Q: The target is a restriction endonuclease-like protein, with this sequence: MLRDIHEGGKPKKKQAKKWTDGRKFKSHKLDMLFRSNWEIELAEHLHSLGIDFVYEPERFYYRAERESYLPDFFLPQWNVFIEVKGYMDKRSLKRVKLFRKYQLNEYGFMLYEKDERELVLSGQICIKTLLEIAREEHERVKAES

The starting minibinder is: QEEEEEEIDRIEKILKQFLKYLLNLFKQLRRNGKNKKINKILKRILQILIIMLDIIRQAREERKKKKQ

This is the structural model for those sequences.
């Protein structure tokens, strides 16, 4: 999905930019705004590895379940979406389960929580290994469908 | 030789699936306030699994150098 485009001096305001309003944390290295320091940290790490990403790339809608979900990152080189989550509440868990149910036949999915972050930051595991796991799960689901 | 590489690849995929499963289990136990002793055991298993995956990755890198 395309993000809303704003022209200078042209106030449209409606609902057009609501899902970007909470980007308050700046990565000076990337000259980008994010919703959390964990997202900055991951974005800068991906950048340092030459991994392309789109931040908040596309909102998915689950009409029957009355939910929608905007993953944090999409990595086009890997065909994987990433969710960065410092605290997993019930609604977030539902959204992740819906994404996995409906989108794994087309995309990979990686949940990046405290454990993944600690392993990556300590150098115990390369983030590419986690991306491989997500992509291989997608490939397995696609082959079964 | 090719059969060996296919077996190693299959083993690696299984270990990666186990890694994902183990991480999910660890998260579930933490959310439920589970016993610290159980978490220590799972952490130990996780560390061993990571070492096994690293060994496989290094072996793959060595094979790539020989083919060049």
């Amino acid at each position: 999905m395309l993000r809303d485009i704003h022209e200078g001096g042209k106030p449209k305001k409606k609902q057009a930019k609501k899902w970007t309003d909470g980007r308050k944390f700046k990565s000076h290295k990337l000259d980008m705004l994010f919703r959390s320091n964990w997202e900055i940290e991951l974005a800068e790490h991906l950048h340092s590895l030459g991994i392309d990403f789109v931040y908040e790339p596309e909102r998915f809608y689950y009409r029957a379940e009355r939910e929608s979900y905007l993953p944090d990152f999409f990595l086009p080189q890997w065909n994987v979406f990433i969710e960065v989550k410092g605290y997993m509440d019930k609604r977030s868990l539902k959204r992740v389960k819906l994404f996995r149910k409906y989108q794994l036949n087309e995309y990979g999915f990686m949940l990046y929580e405290k454990d993944e972050r600690e392993l990556v930051l300590s150098g115990q595991i390369c983030i590419k290994t986690l991306l491989e796991i997500a992509r291989e799960e997608h490939e397995r689901v696609k082959a079964e469908s | 030789q090719e059969e060996e590489e296919e077996e190693i690849d299959r083993i690696e995929k299984i270990l990666k699936q186990f890694l994902k499963y183990l991480l999910n289990l660890f998260k579930q136990l933490r959310r439920n306030g589970k016993n610290k002793k159980i978490n220590k055991i799972l952490k130990r298993i996780l560390q061993i699994l990571i070492i096994m995956l690293d060994i496989i990755r290094q072996a793959r890198e060595e094979r790539k150098k020989k083919k060049q």

A: All structures and binding effects here are computed, and only experiments could confirm them.

Q: The first step changes the binder's leucine 19 to glutamine, arginine 30 to phenylalanine and leucine 46 to phenylalanine. Leu19 rests against the target's Ile133, Arg30 forms a salt bridge with its Asp115, and Leu46 grazes its Leu119. True or false: this variant is predicted to bind less tightly than the starting design, our template.

A: True, far less tightly, and no reliable binding position emerges. Losing a hydrophobic contact or a charge pair could each matter, but the swaps cannot be judged separately here.

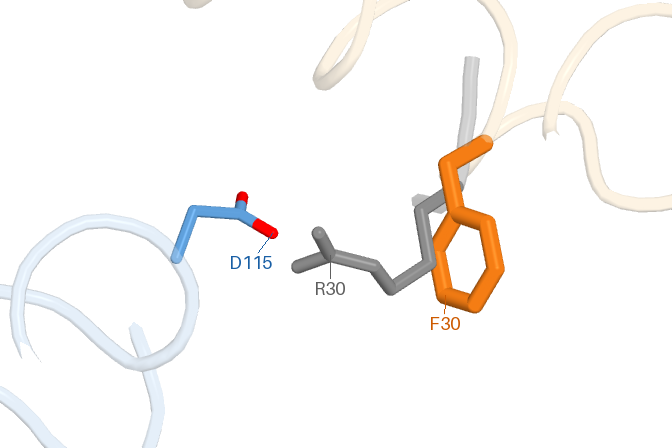
Arginine 30 to phenylalanine, overlaid on the earlier pose near Asp115, with the old side chain gray, the new one orange and target residues blue. Here and below, any dashes link polar atoms that lie close in one sampled model; the text follows the consensus of the predictions, so the two can differ.

Q: Next come lysine 13 to glutamine, arginine 30 to histidine and glutamine 47 to tyrosine. The old residues respectively lie against the target's Glu136, pair with Asp115 and brush Gln124. Does the variant bind less or more avidly than the template?

A: Far less avidly, by prediction. The binder sits differently: Tyr47 nestles against the target's Asp115 and Leu119, hydrogen-bonding to the former, while Gln13 and His30 hold no lasting contact. A new hydrogen bond need not mean a better interface.

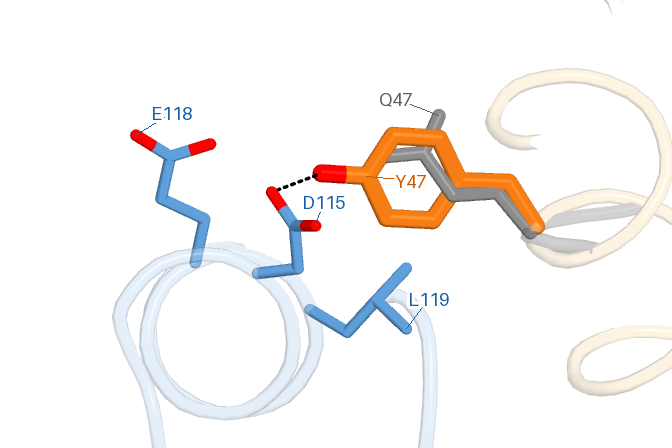
Glutamine 47 to tyrosine near Asp115, Glu118 and Leu119, with the old binder overlaid on the new pose.

Q: Suppose the template acquires just glutamine 47 to valine, in its second helix, where the glutamine brushes the target's Gln124. Which way would binding move?

A: Downward, most likely. Val47 still skims Gln124, but elsewhere the binder's Lys27 stops leaning on the target's Glu113, and Arg30 nears the like-charged Lys114. Small packing gains do not compensate. Glutamine's flexible polar chain may suit this spot better.

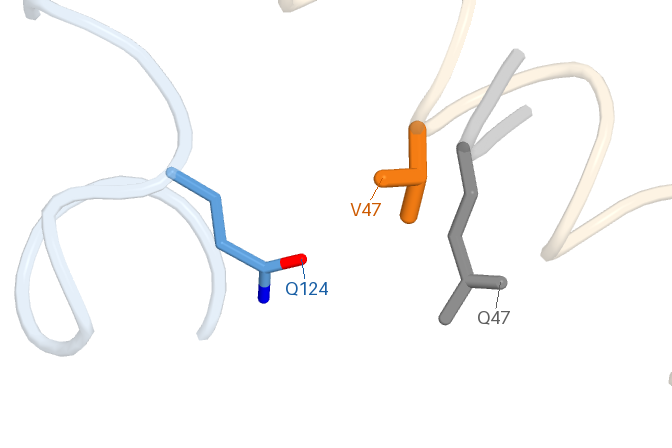
Glutamine 47 to valine beside the target's Gln124.

Q: Where does lysine 13 to arginine stand relative to the template? That first-helix lysine lies against the target's Glu136.

A: About level in predicted binding, so the template stays. Arg13 meets Glu136 only lightly, and the binder's Arg30 gains contact with the target's Lys114. Keeping a long, positive side chain probably changes little.

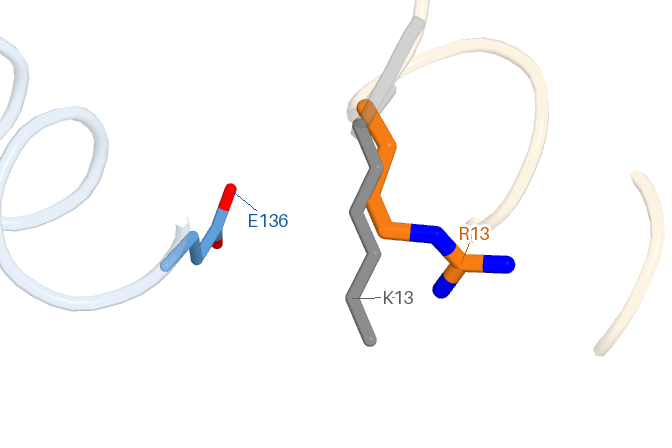
Lysine 13 to arginine beside the target's Glu136.

Q: The binder's Arg31 makes a salt bridge with Glu113, in a target loop. Would arginine 31 to valine count as affinity maturation?

A: No, it erodes predicted affinity. Val31 makes no persistent contact, presumably because a short, uncharged side chain can neither reach the glutamate nor complement its charge.

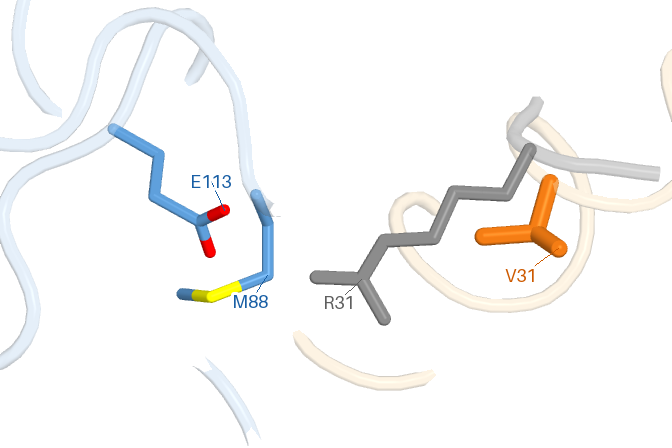
Arginine 31 to valine near the target's Met88 and Glu113.

Q: Arg57, on the binder's second helix, has no stable contact with the target. How does arginine 57 to glutamine fare?

A: It fares better in the predictions and becomes the template. Gln57 hydrogen-bonds to the target's Thr129. A shorter, neutral amide seems to fit beside that hydroxyl more readily than arginine does.

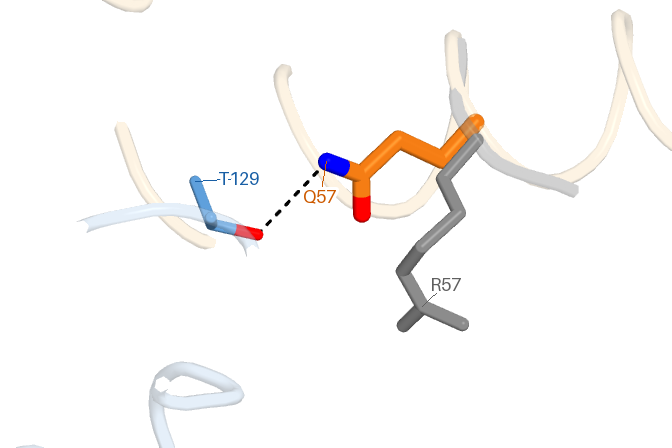
Arginine 57 to glutamine beside the target's Thr129.

Q: Now take lysine 13 to valine, phenylalanine 26 to glutamine and lysine 27 to asparagine. Lys13 and Phe26 graze the target's Glu136 and Asp115 respectively, while Lys27 bridges to Glu113 and Glu116. True or false: predicted binding is weaker than the template's.

A: True, much weaker. Val13 loses contact, Gln26 settles against Asp115, and Asn27 replaces the salt bridges with hydrogen bonds. Packing also rearranges, with the binder's Leu46 leaving the target's Leu119 and Ile50 moving there from Ile125. No single swap can be blamed.

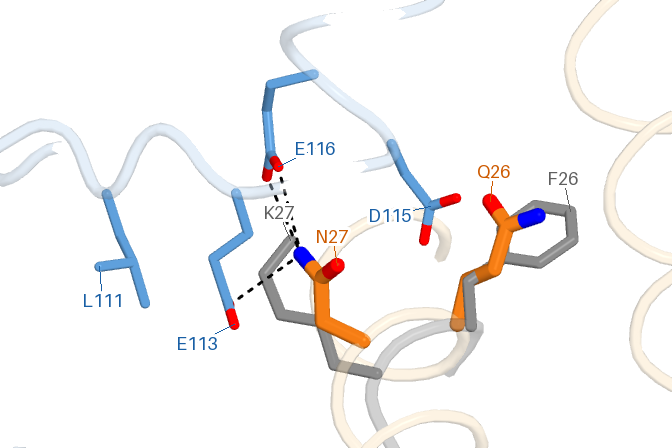
Lysine 27 to asparagine and phenylalanine 26 to glutamine near Leu111, Glu113, Asp115 and Glu116.

Q: The binder's Leu23 lightly contacts the target's Asp115, Glu116, Leu119 and Leu130. Does leucine 23 to glutamine bind less or more avidly?

A: Much less avidly, as modelled. The binder adopts another position, with Gln23 just reaching the target's Ile133 and Arg140. Light contacts can matter: a polar amide probably sits poorly beside the target's leucines.

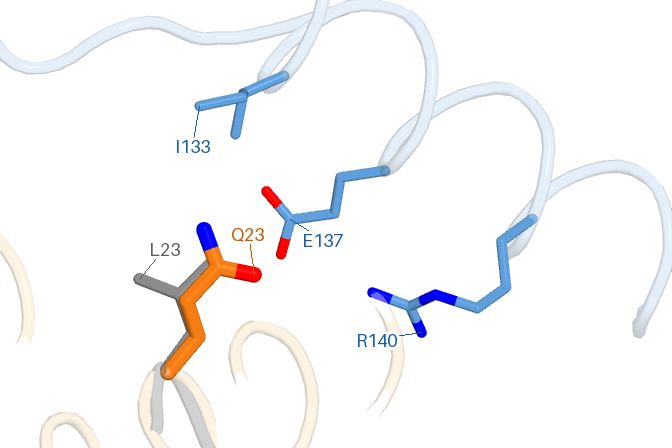
Leucine 23 to glutamine near Ile133, Glu137 and Arg140, with the old binder overlaid on the new pose.

Q: If the template acquires leucine 46 to tyrosine, where the leucine rests on the target's Leu119, which way does binding go?

A: Sharply downward, most likely, with no trustworthy placement of the binder. Tyrosine's rigid ring and hydroxyl may be a poor match for a snug contact between leucines.

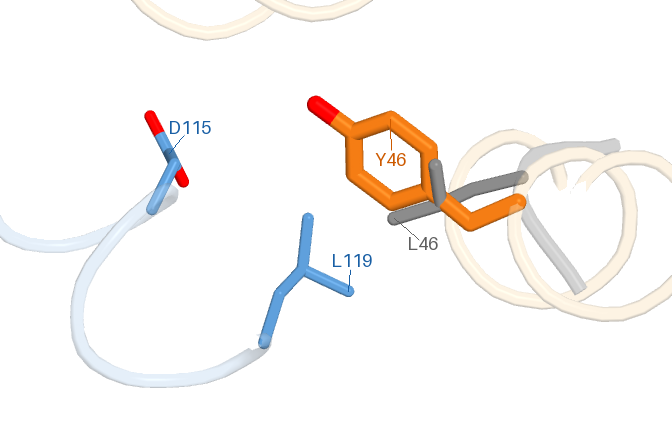
Leucine 46 to tyrosine near the target's Asp115 and Leu119.

Q: Where does arginine 30 to methionine stand? The arginine pairs with the target's Asp115.

A: Far behind the template in predicted binding, and the docking becomes uncertain. Methionine is long and flexible but uncharged. Phenylalanine and histidine here also belong to much poorer variants, consistent with this template needing the positive charge.

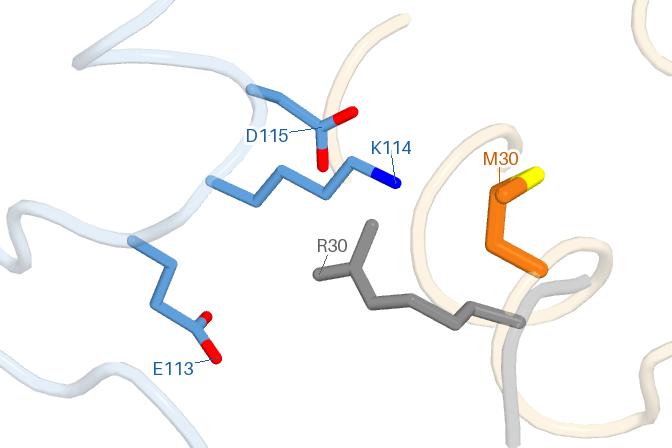
Arginine 30 to methionine, overlaid on the earlier pose near Glu113, Lys114 and Asp115.

Q: Lys34, in the binder's loop, has no regular partner on the target. Would lysine 34 to arginine mature affinity?

A: No, predicted affinity stays roughly flat, and the swap is not kept. Arg34 finds no partner either, so exchanging one positive residue for another probably goes unnoticed.

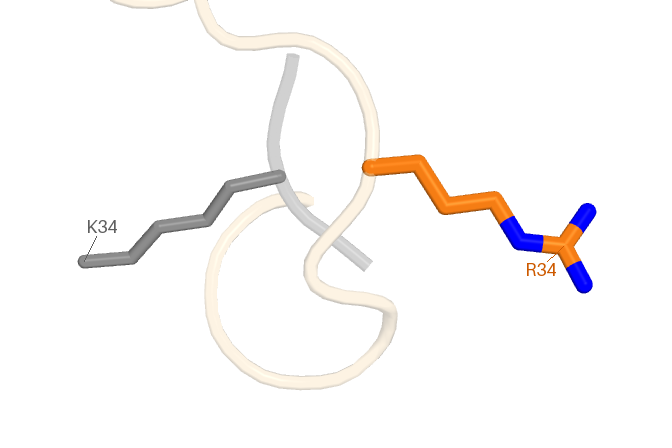
Lysine 34 to arginine, with the old binder overlaid on the new pose and no target residue close enough to draw.

Q: The binder's Lys16 lies across the target's Thr129 and Ile133 and forms salt bridges with Glu132 and Glu136. How does lysine 16 to glutamate fare?

A: Far worse in the predictions, which cannot place the binder dependably. Reversing the charge probably turns attraction to this acidic helix into repulsion.

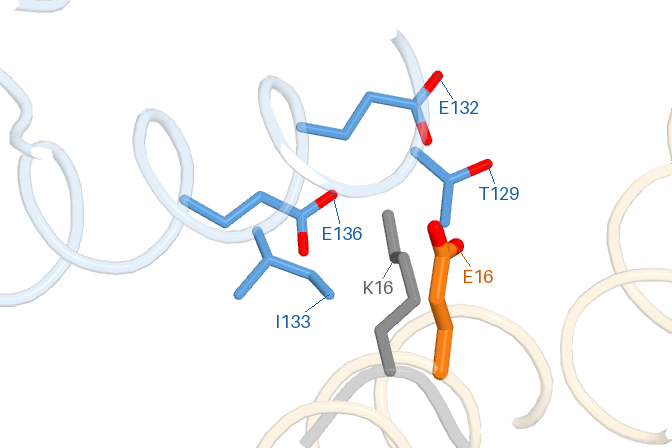
Lysine 16 to glutamate, overlaid on the earlier pose near Thr129, Glu132, Ile133 and Glu136.

Q: This step combines leucine 23 to isoleucine, lysine 27 to valine and leucine 46 to threonine. Leu23 skims the target around Asp115 and Leu130, Lys27 pairs with Glu113 and Glu116, and Leu46 meets Leu119. True or false: predicted binding falls below the template's.

A: True, far below, without a convincing bound arrangement. All the new side chains branch close to the backbone, which tends to disfavor helices and alters packing, but their individual effects are unresolved.

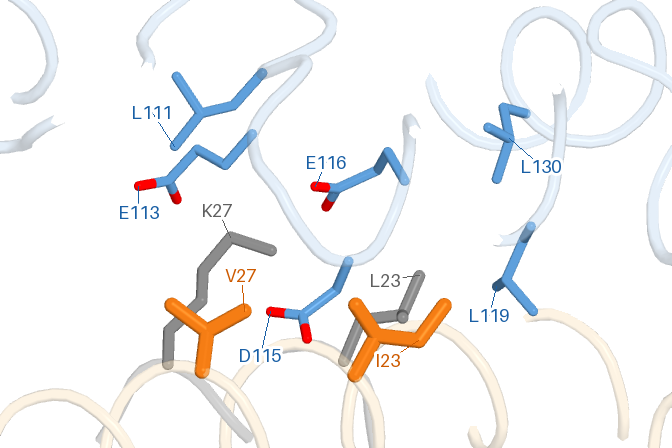
Leucine 23 to isoleucine and lysine 27 to valine, overlaid on the earlier pose near Glu113, Asp115, Glu116 and Leu119.

Q: What about leucine 46 to phenylalanine alone, at that contact with the target's Leu119: less avid or more?

A: Far less avid, by prediction. Phe46 still rests on Leu119, though the binder's Lys16 slips off the target's Thr129. That hardly explains so large a drop. With the tyrosine and threonine variants also poor, leucine's size and shape seem important.

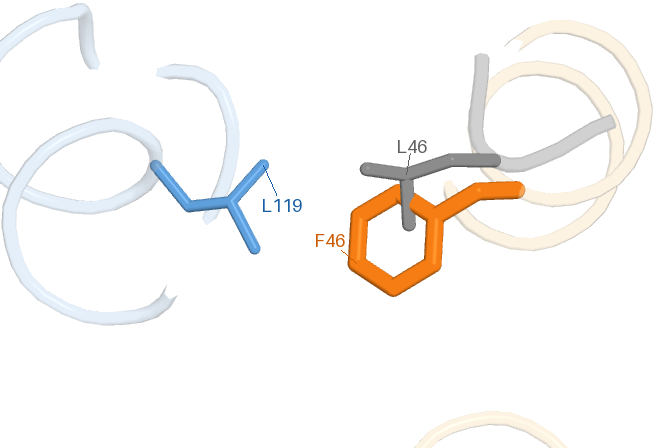
Leucine 46 to phenylalanine beside the target's Leu119.

Q: Suppose the template acquires glutamate 12 to aspartate, lysine 27 to glycine and asparagine 39 to tyrosine. Glu12 sits near the target's like-charged Glu132, Lys27 bridges to Glu113 and Glu116, and Asn39 has no settled contact. Which way would binding move?

A: Upward, most likely, and this becomes the template, retaining Gln57. Asp12 stays clear of the target, Gly27 only grazes Glu113, and Tyr39 hydrogen-bonds to Asp115. The binder's Leu23 now presses on the target's Glu116, and Lys43 pairs with Glu118. These gains, perhaps with less repulsion, apparently outweigh losing Lys27's bridges, Lys16's bridge to Glu136 and Gln57's hydrogen bond. The credit belongs to the combination.

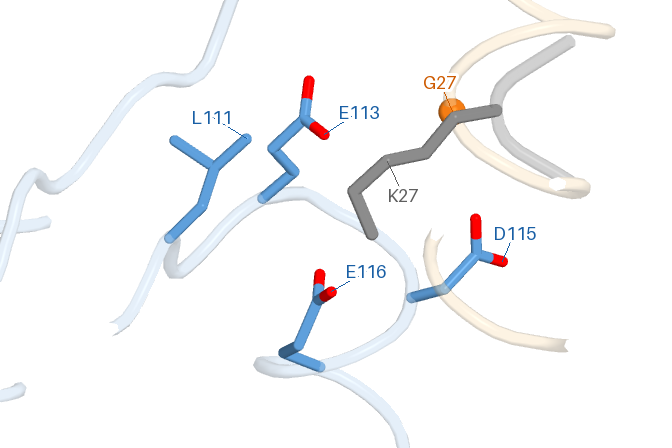
Lysine 27 to glycine near the target's Leu111, Glu113, Asp115 and Glu116.

Q: The binder's Gln17 just brushes the target's Arg140. Where does glutamine 17 to histidine stand?

A: Far behind the template, as computed. His17 holds no steady contact and the binder shifts. Its Lys20 even moves away from the like-charged Arg140, so the contacts do not explain the loss.

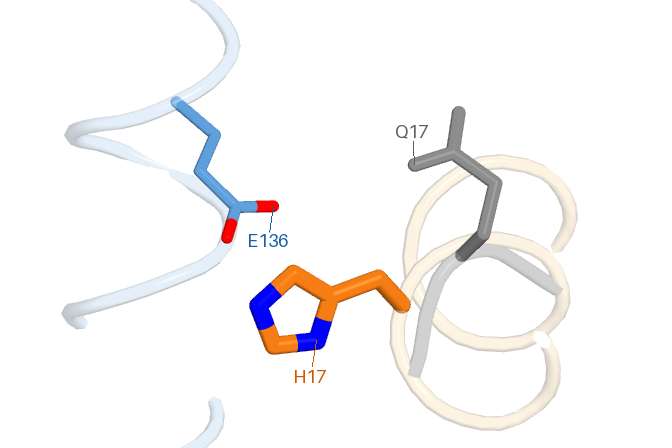
Glutamine 17 to histidine near Glu136, with the old binder overlaid on the new pose.

Q: In this template, Leu23 sits against the target's Asp115 and Glu116. Would leucine 23 to glutamine mature affinity here?

A: No, it severely erodes predicted affinity, leaving no credible docking. Glutamine does badly in both templates, which suggests the position needs hydrophobic packing despite its acidic neighbors.

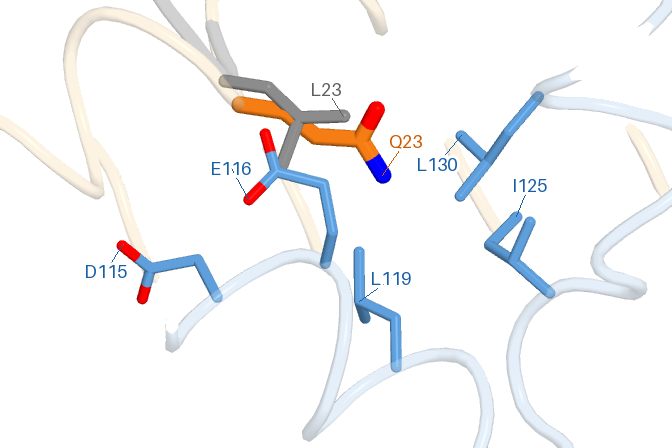
Leucine 23 to glutamine, overlaid on the earlier pose near Asp115, Glu116, Leu119, Ile125 and Leu130.

Q: Which design is best overall?

A: The template carrying glutamate 12 to aspartate, lysine 27 to glycine, asparagine 39 to tyrosine and arginine 57 to glutamine. It is predicted to bind far better than the start, with a confidently modelled interface: QEEEEEEIDRIDKILKQFLKYLLNLFGQLRRNGKNKKIYKILKRILQILIIMLDIIQQAREERKKKKQ

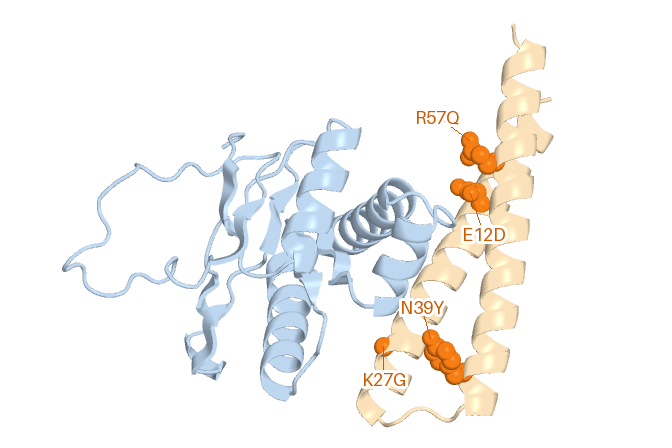
The final complex, with the target pale blue, the binder pale orange and changed side chains as orange spheres.

Q: What does this target want from a binder?

A: The predictions favor positive side chains facing its acidic residues: the binder's Lys16 with the target's Glu132, Lys20 with Glu137, Arg31 with Glu113, and Lys43 with Asp115 and Glu118. Arg30 is worth keeping, although its salt bridge is not evident in the final model. Lys27's bridges can be spared, at least alongside the accompanying swaps.

They also favor hydrophobic packing: the binder's Leu19 on the target's Ile133, Leu23 and Phe26 around Asp115, Leu46 on Leu119, and Ile50 on Gln124 and Ile125. The binder's polar Tyr39 and Gln47 add hydrogen bonds to Asp115 and Gln124 respectively, and position 57 prefers glutamine to arginine.

On the binder, the predictions argue against a negative charge at 16, histidine at 17, glutamine at 23, uncharged replacements at 30 or 31, aromatic rings at 46 and valine at 47.